# Mutations in a helical minibinder against cloacin

The target was a bacterial cloacin, and the sequence used may represent just one domain. Its binding site combined strands, helical residues and several loops, with aromatic side chains interspersed among charged ones.

Target sequence: MKMIKLMADYYSFPLWENSPGEVGNIDPESLPLSEELKKRLDNWSEKYDSILNDEDPAASGFETKEDELNFIREGSELANSLQIELGDSYQITYYSDY

Starting 87-residue minibinder: SREELRELVDELEQRYGDDPDAADLFEALEDAIALDSTDLAEIEEVFESAREEINESPLPVEDRKRLRRYVAIEYIEQVEAAVEALQ

Predicted complex (target, then binder):
């Protein structure tokens, strides 16, 4: 069983190795995922990238708490979709601590 | 900038430097700060390690968020400099 973590980070794929002793950023193209889910992952990652203020990093963040909660909720939905598409060969964990 | 990331890392090391669970984090951050490379694969590898260590670290969530921001900006700057040097 391969363990994968869904976790947004700037300018990174949102999938990460989560098996003990393994590290690394996982390109969704390397997984047997639908094109729709790959696009949703890419869009979600771009939303996170967009909150970075490169001129004033301390000002980075979602404009409202509602936007932040919606981002987190979408991540939970993506983690469920990942688990469904990948099946029992994978265990998907959702990291929502942003 | 490298200088801003250095200042943040120094601040956090003063607060958490005695925590053995944070030792790998600070090692990875120092490697990212010290990196002087035009090899995009090397830059990616070093910064991927730093990102992973931030997200696995025992630091409070607010300190991890600060690190993610400044690491992301330094990564972009190093990649841009490497691309310019290869032209």

Helix 3 of the binder faced the target's Lys5, Met7, Asp9 and the loop around Val23. Helix 4 met the target's Tyr10 and Tyr11, the patch around Leu52 and Pro57, and the tail ending in Tyr98.

All structures and changes in binding described here were computed, not measured. Each mutant was made from, and compared with, the parent sequence, meaning the best design up to that point.

## R69A

R69A, in helix 4, was predicted to bind better and became the parent sequence. Arginine had rested against target Tyr10, Leu52, Pro57 and Ser60, whereas alanine touched only Pro57. Nearby, binder Arg68 gained a hydrogen bond to target Tyr48, although binder Arg64 lost one to target Tyr95. Removing a long, charged side chain from a largely nonpolar patch may have let the helix settle more favorably.

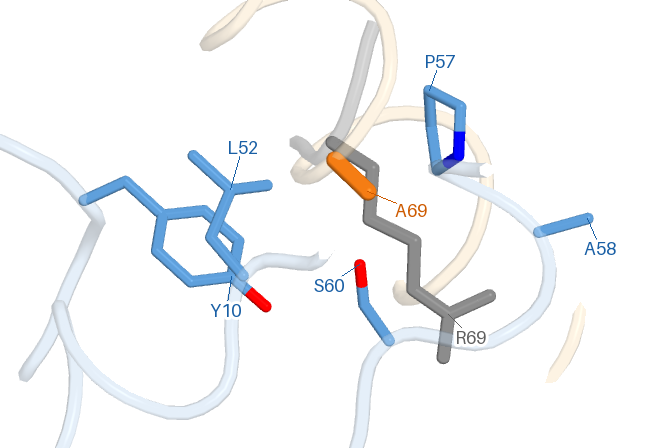
R69A is shown with the old side chain gray, the new one orange, and target Tyr10, Leu52, Pro57 and Ser60 blue. Dashes in these pictures mark polar contacts in a single prediction; the discussion ignores those that don't recur across predictions.

## N55F, K65R, R68V and Y75F

This mutant was predicted to bind far worse and was dropped. Phe55 gave up hydrogen bonds to target Asp9 and Tyr95, and Val68 no longer reached target Asp9 or Tyr48. Phe75 made no lasting contact, while Arg65 added a salt bridge to target Glu68. The blame could not be assigned to one mutation.

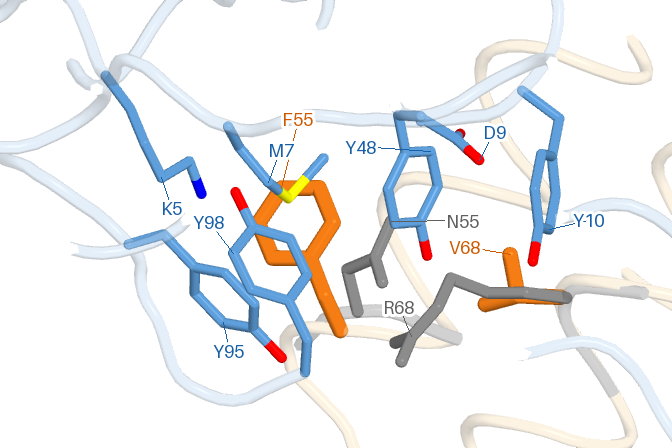
N55F and R68V are shown near target Met7, Asp9, Tyr10, Tyr48 and Tyr95.

## V61H

With V61H, in helix 4, predicted binding was about the same, so valine stayed. It had only grazed target Asp97 and Tyr98; histidine leaned on both and hydrogen-bonded to the Tyr98 backbone. However, binder Asn55 and Lys65 lost contact with target Tyr95 and Tyr98, respectively, which may have offset the gain.

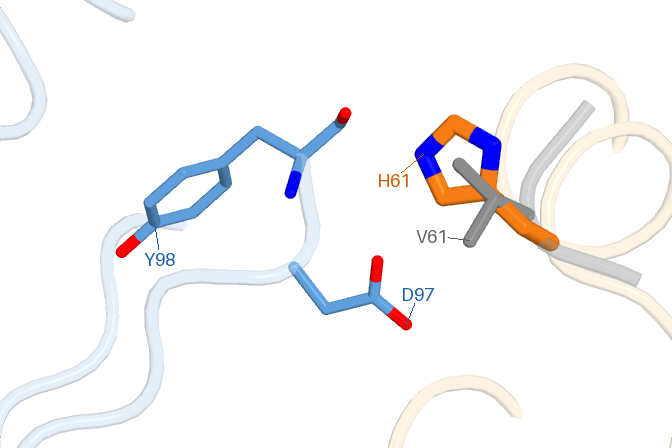
V61H is shown beside target Asp97 and Tyr98.

## R68A

The helix 4 mutant R68A was predicted to bind worse and was not kept. Alanine still touched target Tyr10 but lost the Asp9 contact and the Tyr48 hydrogen bond. Valine had lost the same contacts, suggesting that this position needed arginine's reach and its positive, hydrogen-bonding tip.

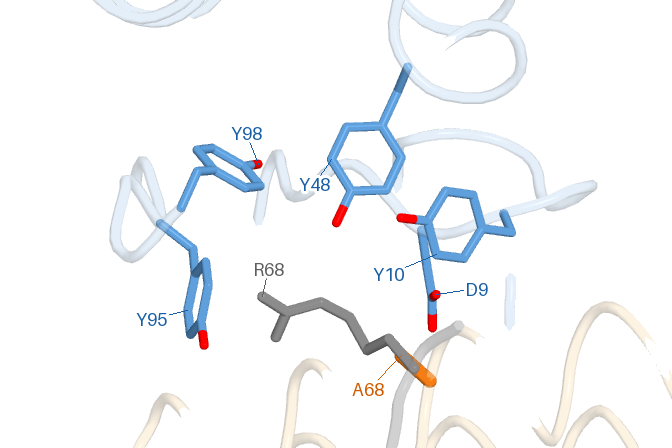
R68A is shown with target Asp9, Tyr10 and Tyr48.

## N55A

Better binding was predicted for N55A, in helix 3, and it joined the parent sequence. Alanine stayed against target Met7 and Tyr95 without the hydrogen bonds to Asp9 and Tyr95. An amide must shed water to enter an interface, and those bonds may not have repaid the cost.

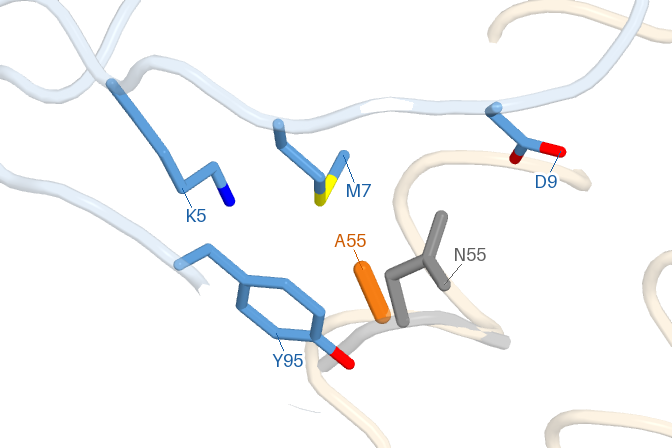
N55A is shown with target Met7, Asp9 and Tyr95.

## Y70D

Y70D, in helix 4, left predicted binding essentially unchanged and was not adopted. Tyrosine had covered target Pro57 and Ala58, while aspartate only brushed Pro57. The ring's contacts apparently contributed little on balance.

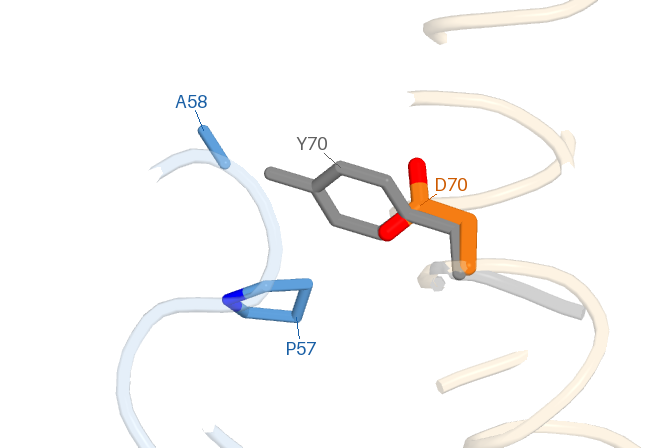
Y70D is shown beside target Pro57 and Ala58.

## Y75W

The Y75W mutant was predicted to bind worse, so tyrosine remained. Either ring on helix 4 lay against target Tyr11, but with tryptophan, binder Glu48 and Ala72 lost their packing against target Asn25 and Leu52, respectively. The larger ring may have shifted the binder.

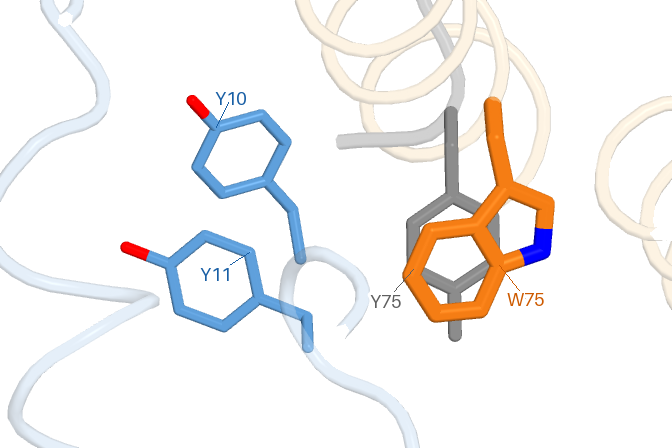
Y75W is shown with target Tyr10 and Tyr11.

## R51Y

Predicted binding worsened with R51Y, in helix 3, and it was discarded. Arginine had contacted target Asp9, Ser12 and Trp16. Tyrosine lost Ser12 and gained a hydrogen bond to the target's Tyr10 backbone, while binder Arg68 lost contact with Asp9. The new bond probably could not replace a positive charge beside that aspartate.

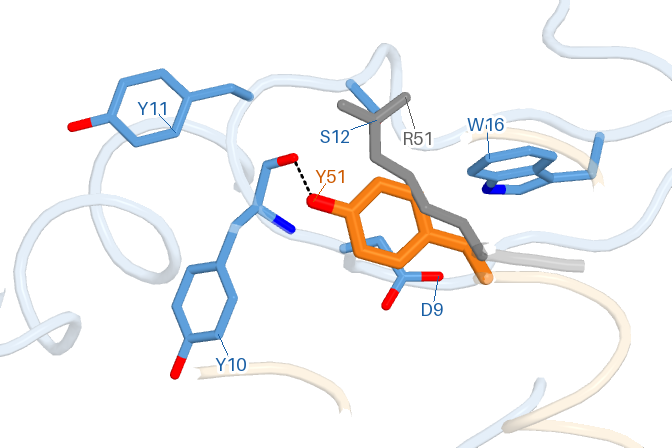
R51Y is shown with target Asp9, Tyr10, Ser12 and Trp16.

## R51H

R51H was also predicted to bind worse, leaving arginine in place. Histidine kept target Asp9 and Trp16 and even hydrogen-bonded to Asp9, but missed Ser12. Being shorter and mostly neutral, it was likely a poorer match for this acidic loop.

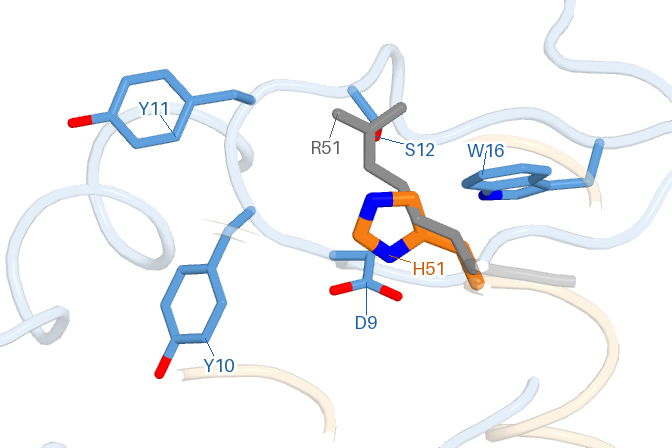
R51H is shown with target Asp9, Ser12 and Trp16.

## R51Q, A55K, R64P and K65Q

Together these mutations were predicted to make binding far worse, and none was retained. The mutant could not be placed reliably on the target, so its contacts were unknown. Possible causes included removing the arginines beside target Asp9 and Asp97, crowding lysine against target Met7 and Tyr95, and disturbing helix 4 with proline.

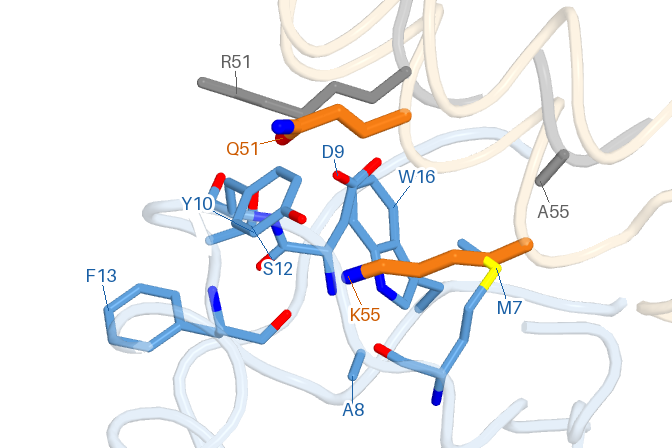
R51Q and A55K are shown near target Met7, Asp9 and Trp16, with the mutant laid onto the parent's pose.

## E52H

The helix 3 mutant E52H was predicted to bind better and became the parent sequence. Glutamate had formed a salt bridge with target Lys5 and touched Trp16 and Val23; histidine retained only Val23. These contacts did not explain the improvement, though removing a negative charge near an acidic target may have helped.

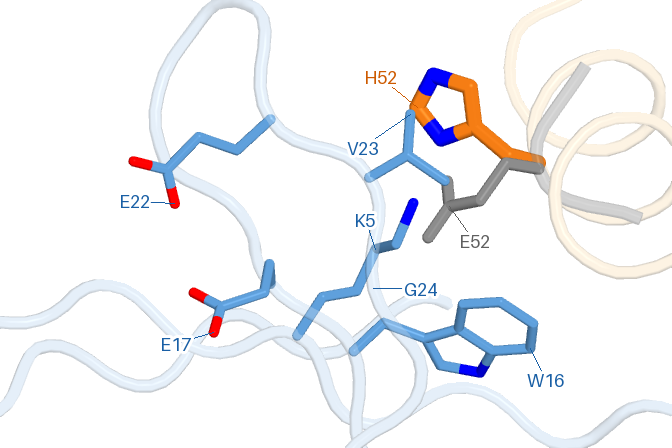
E52H is shown with target Lys5, Trp16, Glu22 and Val23.

## A34G, E45K, E48D and S49V

This combination was predicted to bind better, and all four mutations were carried forward. In helix 3, Glu48 had lain along target Val23, Gly24 and Asn25, bonding to the Asn25 backbone, whereas Asp48 met target Trp16. Binder Arg51 gained a hydrogen bond to the target's Tyr10 backbone. Position 49 still only grazed target Val23, and neither position 45 nor position 34, in helix 2, made a persistent contact. The individual contributions remained unresolved.

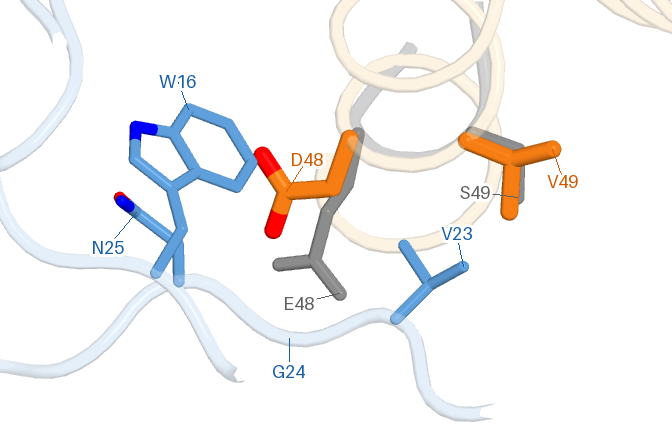
E48D and S49V are shown with target Trp16, Val23, Gly24 and Asn25.

## V49S, A55G, A69G and I76V

Worse binding was predicted for this mutant, and the parent sequence stood. Gly55 had only faint contact with target Met7 and Tyr95, as did Gly69 with target Pro57. Ser49 and Val76 kept their predecessors' partners. The glycines may have cost both packing and helix stability, but neither was tested alone.

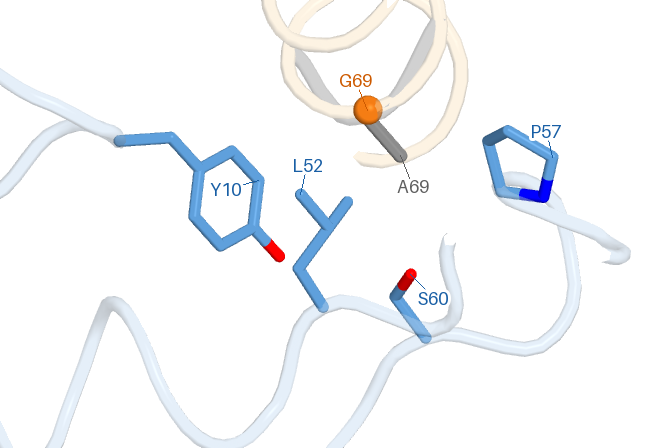
A69G is shown with target Tyr10, Leu52, Pro57 and Ser60.

## A55S

A55S was predicted to bind about as well as the parent sequence, which kept alanine. Serine preserved the packing against target Met7 and Tyr95 and added a hydrogen bond to Lys5. Small size seemed to matter more here than hydrogen bonding.

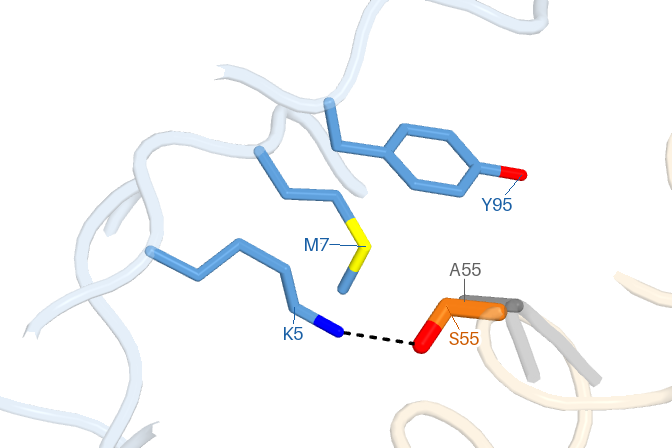
A55S is shown with target Lys5, Met7 and Tyr95.

## D48W

With D48W, the design was predicted to bind worse, so aspartate stayed. Tryptophan kept target Trp16 and added Gly24 and Asn25, but binder Arg51 lost target Ser12. The bulky ring may have disturbed that arginine, one helical turn away.

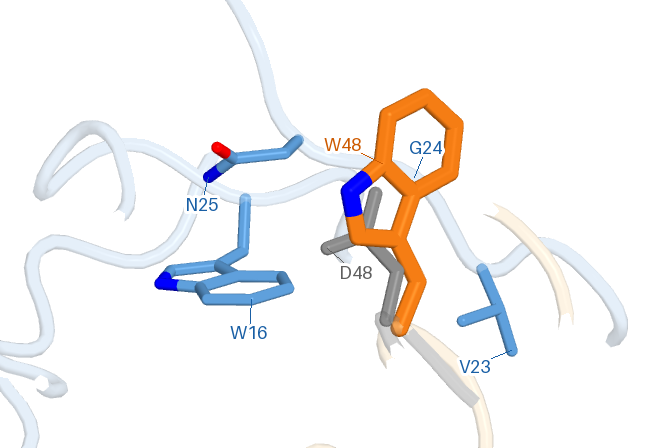
D48W is shown with target Trp16, Gly24 and Asn25.

## R51N

R51N was predicted to bind far worse and was rejected. Asparagine touched only target Asp9, losing Ser12, Trp16 and the hydrogen bond to the Tyr10 backbone. Binder Arg68 and Tyr75 also parted from target Asp9 and Tyr11, respectively. Like the tyrosine and histidine mutants, this suggested a need for both length and positive charge.

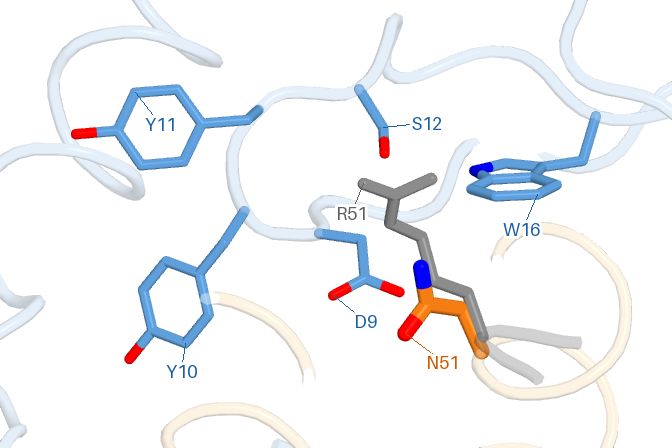
R51N is shown with target Asp9, Tyr10, Ser12 and Trp16.

## D48L, H52W, K65Q and Y70M

Far worse binding was predicted for this set, and it was not carried forward. Trp52 spread across target Lys5, Trp16, Asn18 and Val23, Leu48 added target Asn25, and Gln65 bonded to the target's Tyr98 backbone. Meanwhile, binder Arg51, Met70, Ala72 and Tyr75 lost target Ser12, Ala58, Leu52 and Tyr11, respectively. Added bulk on helix 3 may have unsettled the wider interface, although no single cause was isolated.

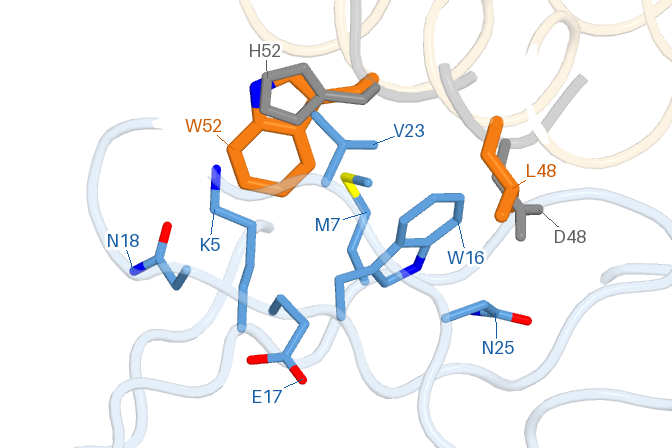
H52W and D48L are shown with target Lys5, Trp16, Asn18, Val23 and Asn25.

## The final design

The best design carried A34G, E45K, E48D, S49V, E52H, N55A and R69A. It was predicted to bind far better than the starting design, and its interface was modelled with confidence.

Final sequence: SREELRELVDELEQRYGDDPDAADLFEALEDAIGLDSTDLAEIEKVFDVARHEIAESPLPVEDRKRLRAYVAIEYIEQVEAAVEALQ

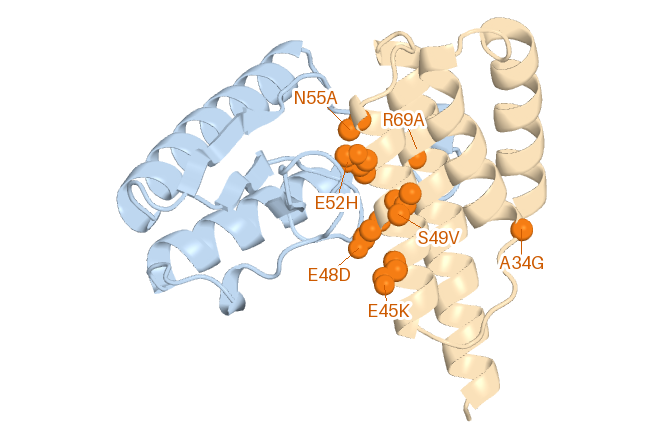
The final complex is shown with the target pale blue, the binder pale orange, and side chains differing from the start as orange spheres.

## What the target wanted from a binder

The predictions most clearly favored arginine at binder positions 51 and 68. Both met target Asp9, with Arg51 also reaching Ser12, Trp16 and the Tyr10 backbone, and Arg68 hydrogen-bonding to Tyr48. Small side chains were favored nearby: alanine or serine at 55 against target Met7 and Tyr95, and alanine at 69 against target Pro57. Histidine was preferred to glutamate at 52, aspartate to tryptophan at 48, and tyrosine to tryptophan at 75.

Binder Ala72, Ile73 and Ile76 supplied nonpolar packing across target Tyr10, Tyr11, Leu52 and Pro57, while binder Glu56 and Arg64 formed salt bridges with target Lys5 and Asp97. None of those five was mutated alone. Positions 61 and 70 each tolerated a substitution.

The predictions argued against replacing Arg51 or Arg68 and against tryptophan at 48 or 75. Glycine at 55 and 69, large residues at 52 or 55, and proline at 64 were also suspect, though seen only in combinations. Overall, the predictions favored preserving the two arginines' contacts over adding bulk to touch more of the target.